# Tuning a minibinder against a Spo0A homolog

The target, a stage 0 sporulation protein A homolog from a Clostridiales bacterium: MHQEEKGDTGAYMTPGATARVKERILIVDDEEAMRELLLALFRKNGLEAAAVPGTAEGLDFVAAARPEVVIVDHRLSGGGGVDFIRRVKERFPEVKCLFMTAFDSPDVFREALEAGASDTVRKPFDILTMLGKVRHLLTEPETPTGEGRRG

The starting 70-residue minibinder: SPSEEKFERFIEELEELAERMVKEYGDEEVAIFPGYAIKFLRRLFEETGDLELVKRKAEEHVRAVRRMYQ

Predicted starting complex, target first:
Amino acid sequence: MHQEEKGDTGAYMTPGATARVKERILIVDDEEAMRELLLALFRKNGLEAAAVPGTAEGLDFVAAARPEVVIVDHRLSGGGGVDFIRRVKERFPEVKCLFMTAFDSPDVFREALEAGASDTVRKPFDILTMLGKVRHLLTEPETPTGEGRRG
Amino acid sequence: SPSEEKFERFIEELEELAERMVKEYGDEEVAIFPGYAIKFLRRLFEETGDLELVKRKAEEHVRAVRRMYQ
């Protein structure tokens, strides 16, 4: 048994963890056209991304791959994007969530932010704005708002 | 209205440019970006009425798409 313990290959399995394609961005949207748009946008800009159509697949992906940023649509069958964000942030607080919706309602945006979204975007969006928001989240530490309660 | 008519003509010009870019790059994905960008530009025009702002945003998008395909 001893040999396996060496871990000579133990760190090497589809290693969603190491020698694999590392997707930094997950897109959760049940609309195929939106998934295709965002996957193409990120691929053409050198950002590795994956896309899934629903909350169950999204939660499974987050648990397995720990993406840095998740872009999630407001309307998903099986619970909606706000509930998805809440569930992700409960287990994986380091994962940043970008909430997108076609609704132009302050209440919807507020609910997403209260659930833990790091930012929001209204559809249809400027693709350059989307790219900039994602790049910002990929580089920004979780908390530095400058409210130094001290130095 | 006259300003809406000018906007629609500008959108037609963008669609023609996008078609030429698809032929130039030989990649179907090129069409995805201008199609979505036009949806955004319509919202921008409806909200602002500012055709010059729309034109500036469109130029930014075209430039960005060209860089993606260099």

The target site combines greasy helical residues (M34, L37, A40, L41, I127, L128) with a strand and loop running from R122 through P124 and F125 to D126. The binder meets it mainly with helices 2 and 3.

Each variant mutates the working design, the best binder so far. All structures and binding outcomes here are computed estimates, and none has been measured.

## E29→D + R43→L + E47→Q + M68→L

Does E29→D + R43→L + E47→Q + M68→L strengthen or weaken the complex? It is predicted to weaken it greatly. No reliable pose emerges, so the new contacts are unknown. Originally, binder E29 and E47 form salt bridges with target R43 and R122, binder R43 hydrogen-bonds to the target's P124 backbone, and binder M68 rests on target L41 and K44. No single mutation can be blamed.

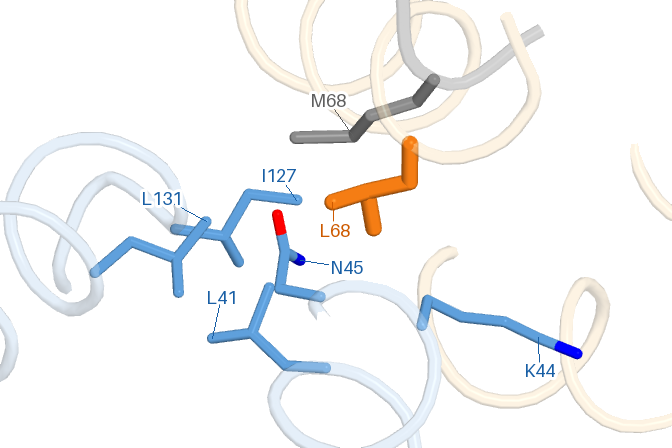
M68→L near target L41, K44 and I127, with the old side chain gray, the new one orange and target residues blue. The close-ups each come from a single predicted structure, whose polar contacts are dashed; the description keeps to bonds found in a majority of the models.

## Y36→F

Suppose someone swaps in Y36→F. Would that be an upgrade? No, a predicted downgrade. This helix 2 ring still lies against target M34, L37, P124 and F125, but without its hydroxyl it loses the hydrogen bond to the F125 backbone. That bond probably accounts for the difference.

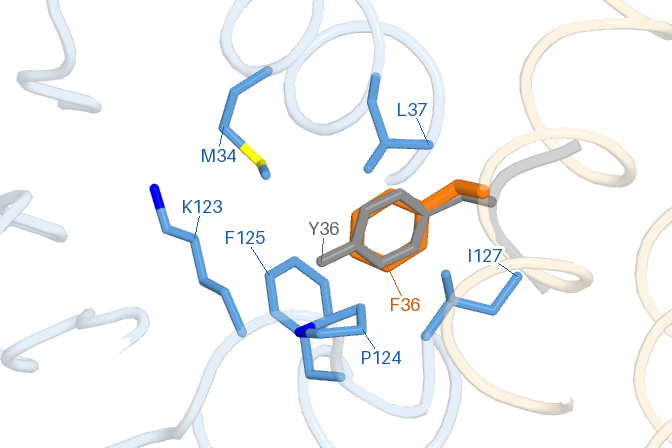
Y36→F among target M34, L37, P124 and F125.

## D27→E + E29→K + R43→K + H61→R

Is D27→E + E29→K + R43→K + H61→R an improvement? No, it is modelled as a long step backward, with no dependable pose. Binder D27 ordinarily pairs with target K44, and binder H61 touches target I127. A lysine at 29 could repel target R43, though the mutations cannot be judged separately.

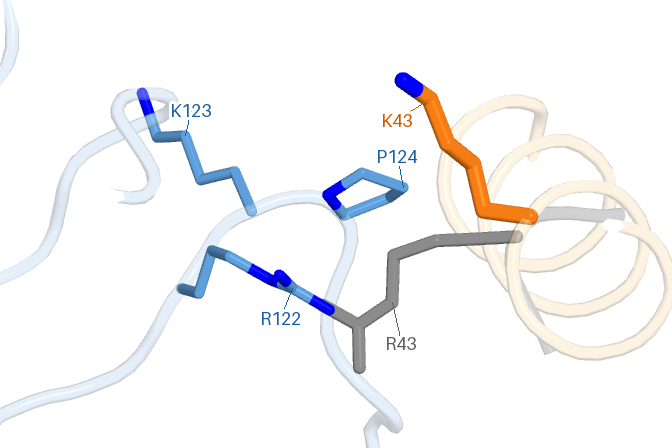
R43→K overlaid on the earlier pose, beside target R122, K123 and P124.

## Y36→A

Could Y36→A boost affinity? No, it is expected to reduce binding. Alanine keeps only target L37 from the tyrosine's partners. The binder shifts, and its K39 loses target P124 while its F40 trades target F125 for M34. The ring appears to help seat helix 2.

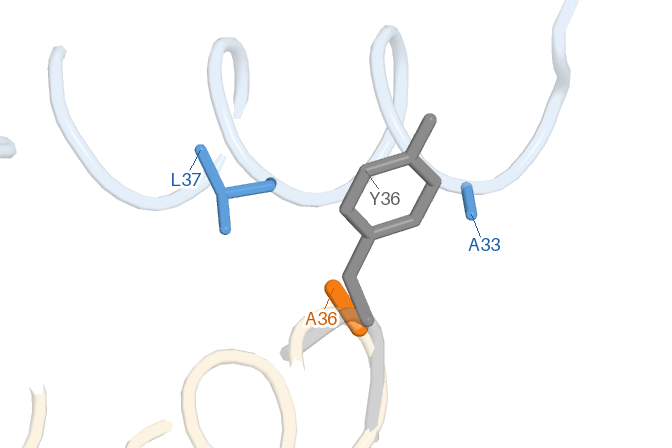
Y36→A near target A33 and L37, with the old binder overlaid on the new pose.

## F40→R

Does F40→R strengthen or weaken the complex? It weakens it sharply in the prediction, leaving no trustworthy pose. Binder F40, on helix 2, covers target P124, F125 and D126. Arginine might seem a partner for the aspartate, but a flexible, charged chain is probably a poor substitute for a flat ring.

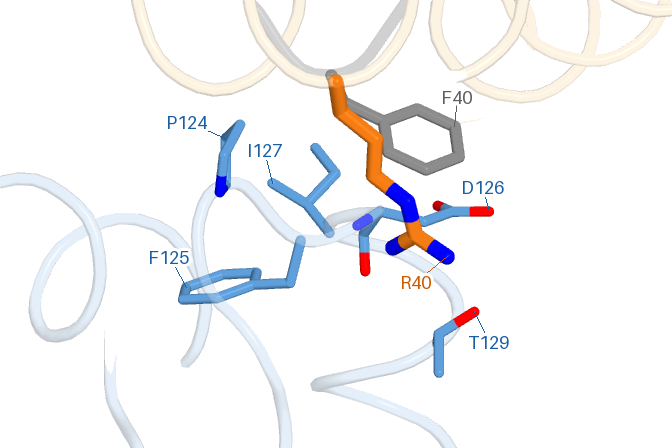
F40→R overlaid on the earlier pose, beside target P124, F125 and D126.

## F40→I + E47→L + A64→W + Y69→H

Would swapping in F40→I + E47→L + A64→W + Y69→H be an upgrade? No, a steep computed downgrade, and the binder cannot be placed reliably. The ring at 40 disappears, as does the acid that pairs with target R122. Tryptophan may also crowd target L128, and histidine replaces a tyrosine lying on target K44. Any of these could contribute.

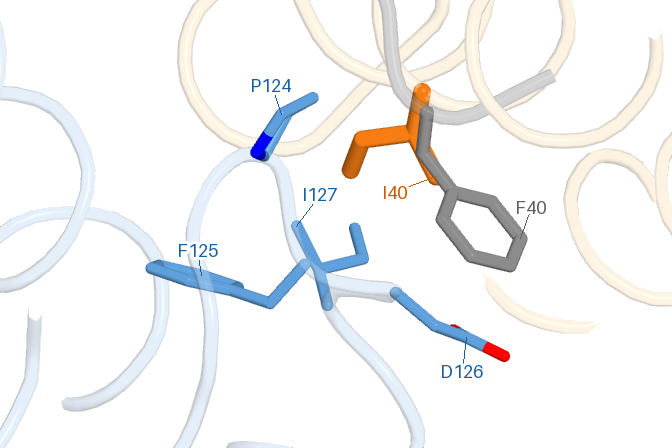
F40→I overlaid on the earlier pose, near target P124, F125, D126 and I127.

## F40→V

Is F40→V an improvement on the working design? No, it is a large predicted step backward. Valine still touches target P124, F125 and D126, so the list of partners does not explain the drop. Its small, branched side chain presumably covers them less fully.

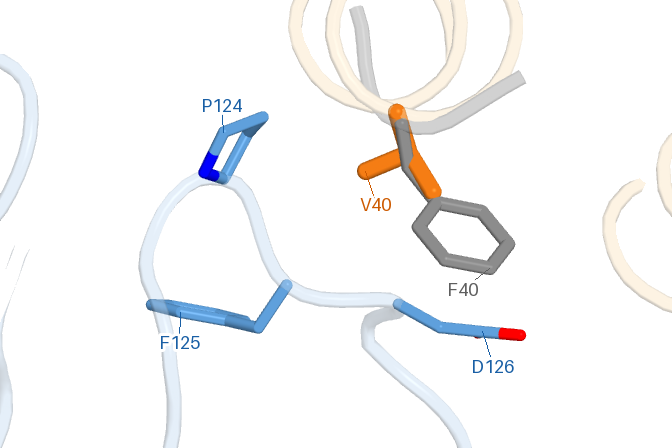
F40→V against target P124, F125 and D126.

## Y36→W + K39→V + A64→S + M68→S

Could Y36→W + K39→V + A64→S + M68→S boost affinity? No, modelled binding falls a long way, with no clear pose. Tryptophan lacks the hydroxyl that bonds to target F125, valine shortens a side chain resting on target P124, and the serines replace nonpolar contacts with target L128 and L41. Their separate effects are unknown.

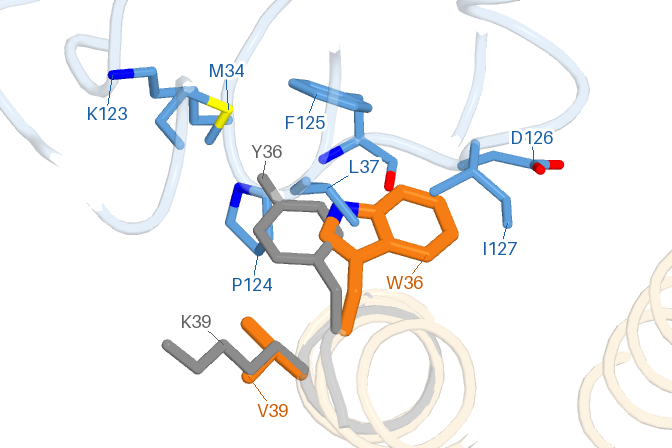
Y36→W and K39→V overlaid on the earlier pose, near target M34, L37, P124 and F125.

## F40→Y

Does F40→Y strengthen or weaken the complex? It is predicted to strengthen it, and joins the working design. Tyrosine covers the same target residues, P124, F125 and D126. Its hydroxyl may suit the polar edge of this patch, but no new hydrogen bond appears to explain the gain.

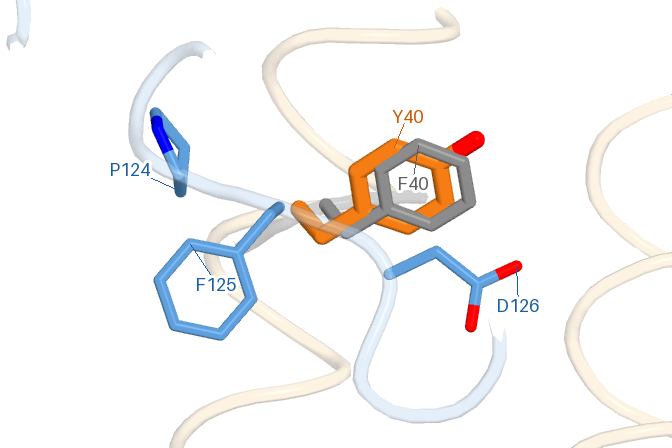
F40→Y against target P124, F125 and D126.

## E29→D + R43→E + H61→Y + V65→L

Suppose E29→D + R43→E + H61→Y + V65→L goes in. Is that an upgrade? No, a major predicted downgrade. Binder D29 keeps the salt bridge to target R43, binder Y61 still meets target I127, and position 65 remains without a steady partner. Binder E43 removes a positive charge beside target R122, yet forms no salt bridge and keeps only target P124. The contacts reveal no clear culprit.

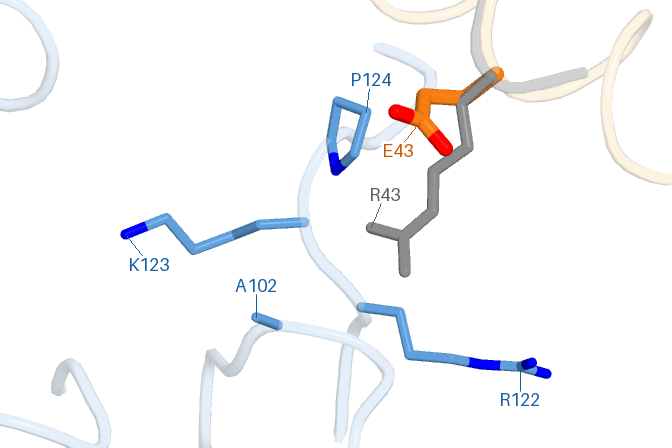
R43→E near target R122, K123 and P124.

## M68→F

Is M68→F an improvement? No, its computed binding is on par, so methionine stays. In the working design, this helix 3 residue touches only target K44, whereas phenylalanine also reaches target L41, N45 and I127. A wider footprint does not necessarily help.

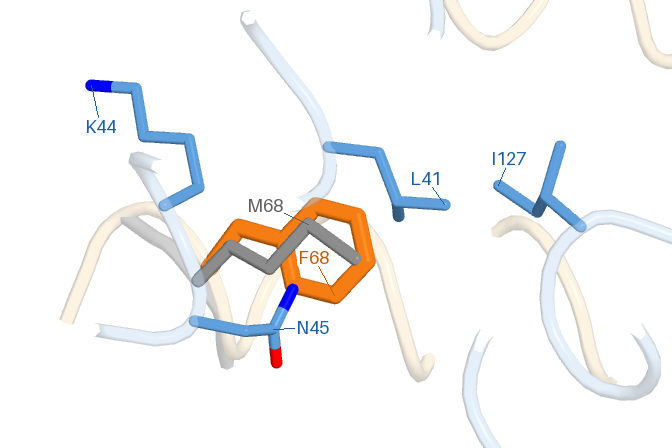
M68→F among target L41, K44, N45 and I127.

## Y69→T

Could Y69→T boost affinity? No, it is expected to reduce binding severely, and no convincing pose remains. Binder Y69, at the end of helix 3, lies against target K44. Threonine may be too short to cover the lysine's hydrocarbon stem.

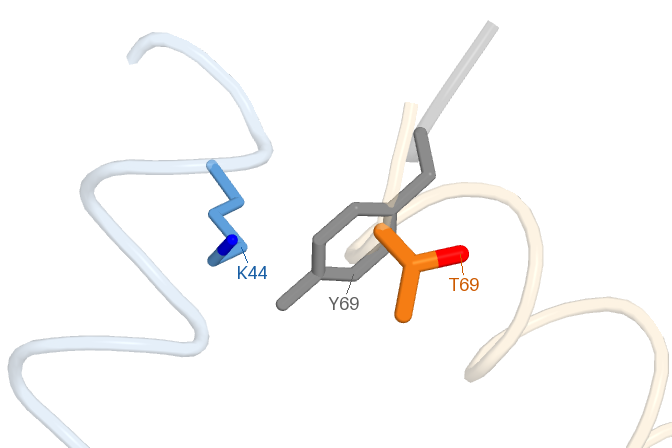
Y69→T beside target K44.

## H61→N

Does H61→N strengthen or weaken the complex? It strengthens it in the model and is carried forward. Histidine on helix 3 leans on target I127, while asparagine instead hydrogen-bonds to target D126. An amide donor suits that acidic residue, which plausibly explains the gain. Binder M68 also regains contact with target L41.

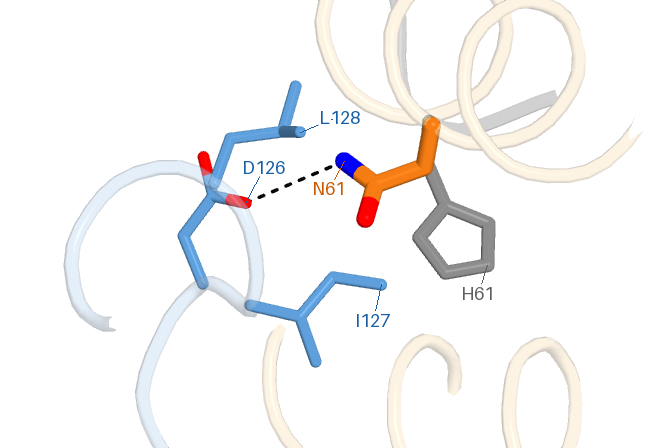
H61→N near target D126, I127 and L128.

## E29→A

Would E29→A be an upgrade? No, it is a heavy predicted downgrade. The glutamate on helix 2 touches target A40 and forms a salt bridge with target R43, and alanine does neither. Those contacts seem to matter in this version of the binder.

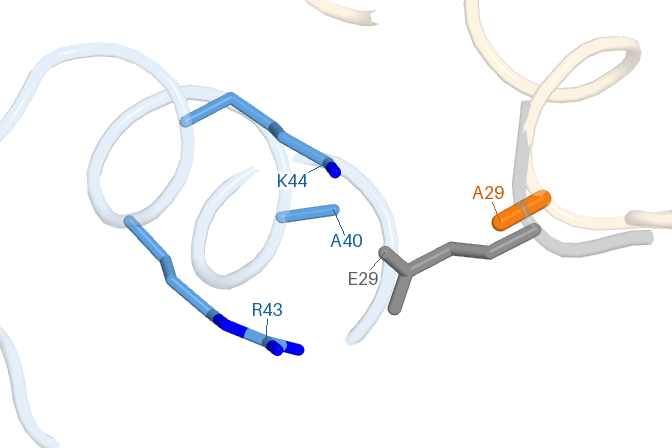
E29→A near target A40, R43 and K44.

## Y40→D

Is Y40→D an improvement? No, it is computed to be far worse. Aspartate leaves target F125 and D126, touching target K123 and P124 instead. The binder slides, and its Y36 and K39 both lose target P124. Removing the ring and introducing an acid near target D126 may both unsettle the fit.

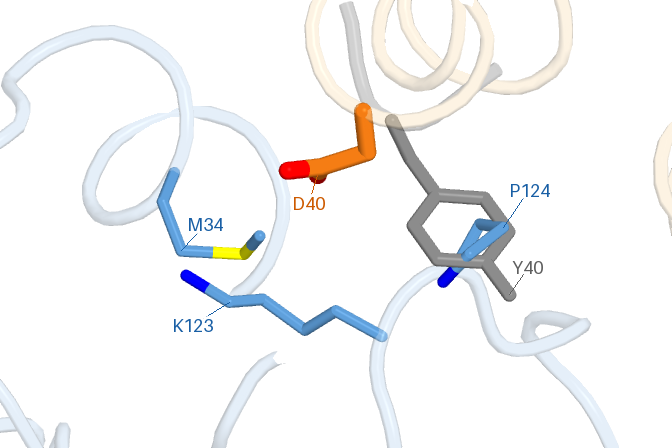
Y40→D near target M34, K123 and P124, with the old binder overlaid on the new pose.

## F7→L

Could F7→L boost affinity? No, predicted binding stays about level, and phenylalanine is kept. Neither side chain at this helix 1 position makes lasting contact with the target.

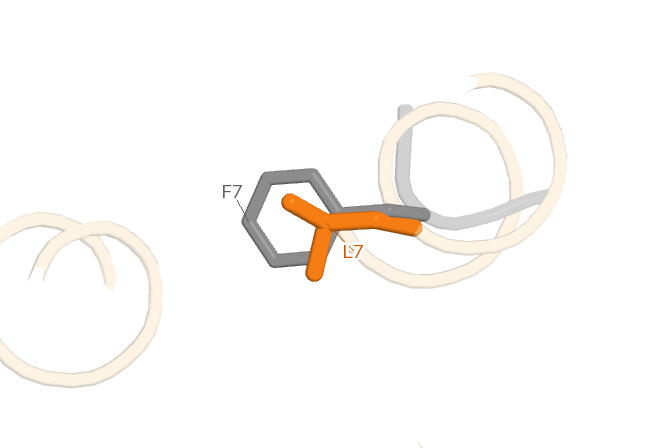
F7→L, with no target residue close enough to draw.

## E29→A + P34→M + R43→Q + Y69→M

Does E29→A + P34→M + R43→Q + Y69→M strengthen or weaken the complex? It is predicted to strengthen it, and becomes the working design.

Binder Q43 gives up arginine's backbone hydrogen bonds but stays on target P124, with no positive charge to repel target R122. Binder M69 preserves the contact with target K44. Binder M34 has no steady target partner, though replacing proline may stabilize helix 2. Binder A29 loses its salt bridge and only grazes target K44. Elsewhere, binder D27 and K57 gain salt bridges to target K44 and D126, respectively.

E29→A is unfavorable alone, so the other mutations apparently compensate, but none can claim the credit individually.

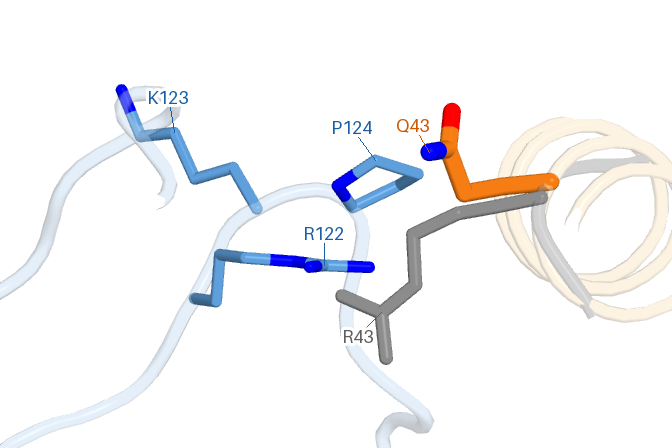
R43→Q beside target R122, K123 and P124.

## The resulting design

The best design carries E29→A + P34→M + Y69→M + R43→Q on top of F40→Y + H61→N. It is predicted to bind far better than the start, with a confidently modelled interface.

Its sequence: SPSEEKFERFIEELEELAERMVKEYGDEAVAIFMGYAIKYLRQLFEETGDLELVKRKAEENVRAVRRMMQ

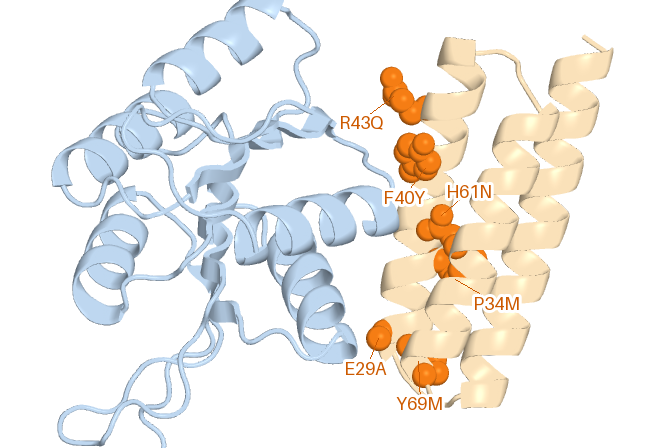
The whole final complex, with the target pale blue, the binder pale orange and side chains that differ from the start as orange spheres.

## What this target wants

The predictions favor tyrosines at binder positions 36 and 40. The first spans target M34, L37, P124 and F125 and hydrogen-bonds to the F125 backbone, while the second covers target P124 through D126. Binder I32, F33, A64 and M68 supply further nonpolar contact along the target's helices.

Around that core, the models favor asparagine at binder 61, facing target D126, and a long side chain such as tyrosine or methionine at 69, against target K44. The best design also pairs binder D27, E47 and K57 with target K44, R122 and D126, and places a neutral glutamine at 43, although these features are not tested singly.

The predictions argue against losing the hydroxyl or ring at binder 36, putting small or charged residues at 40, shortening 69 to threonine, or removing the acid at 29 without accompanying changes.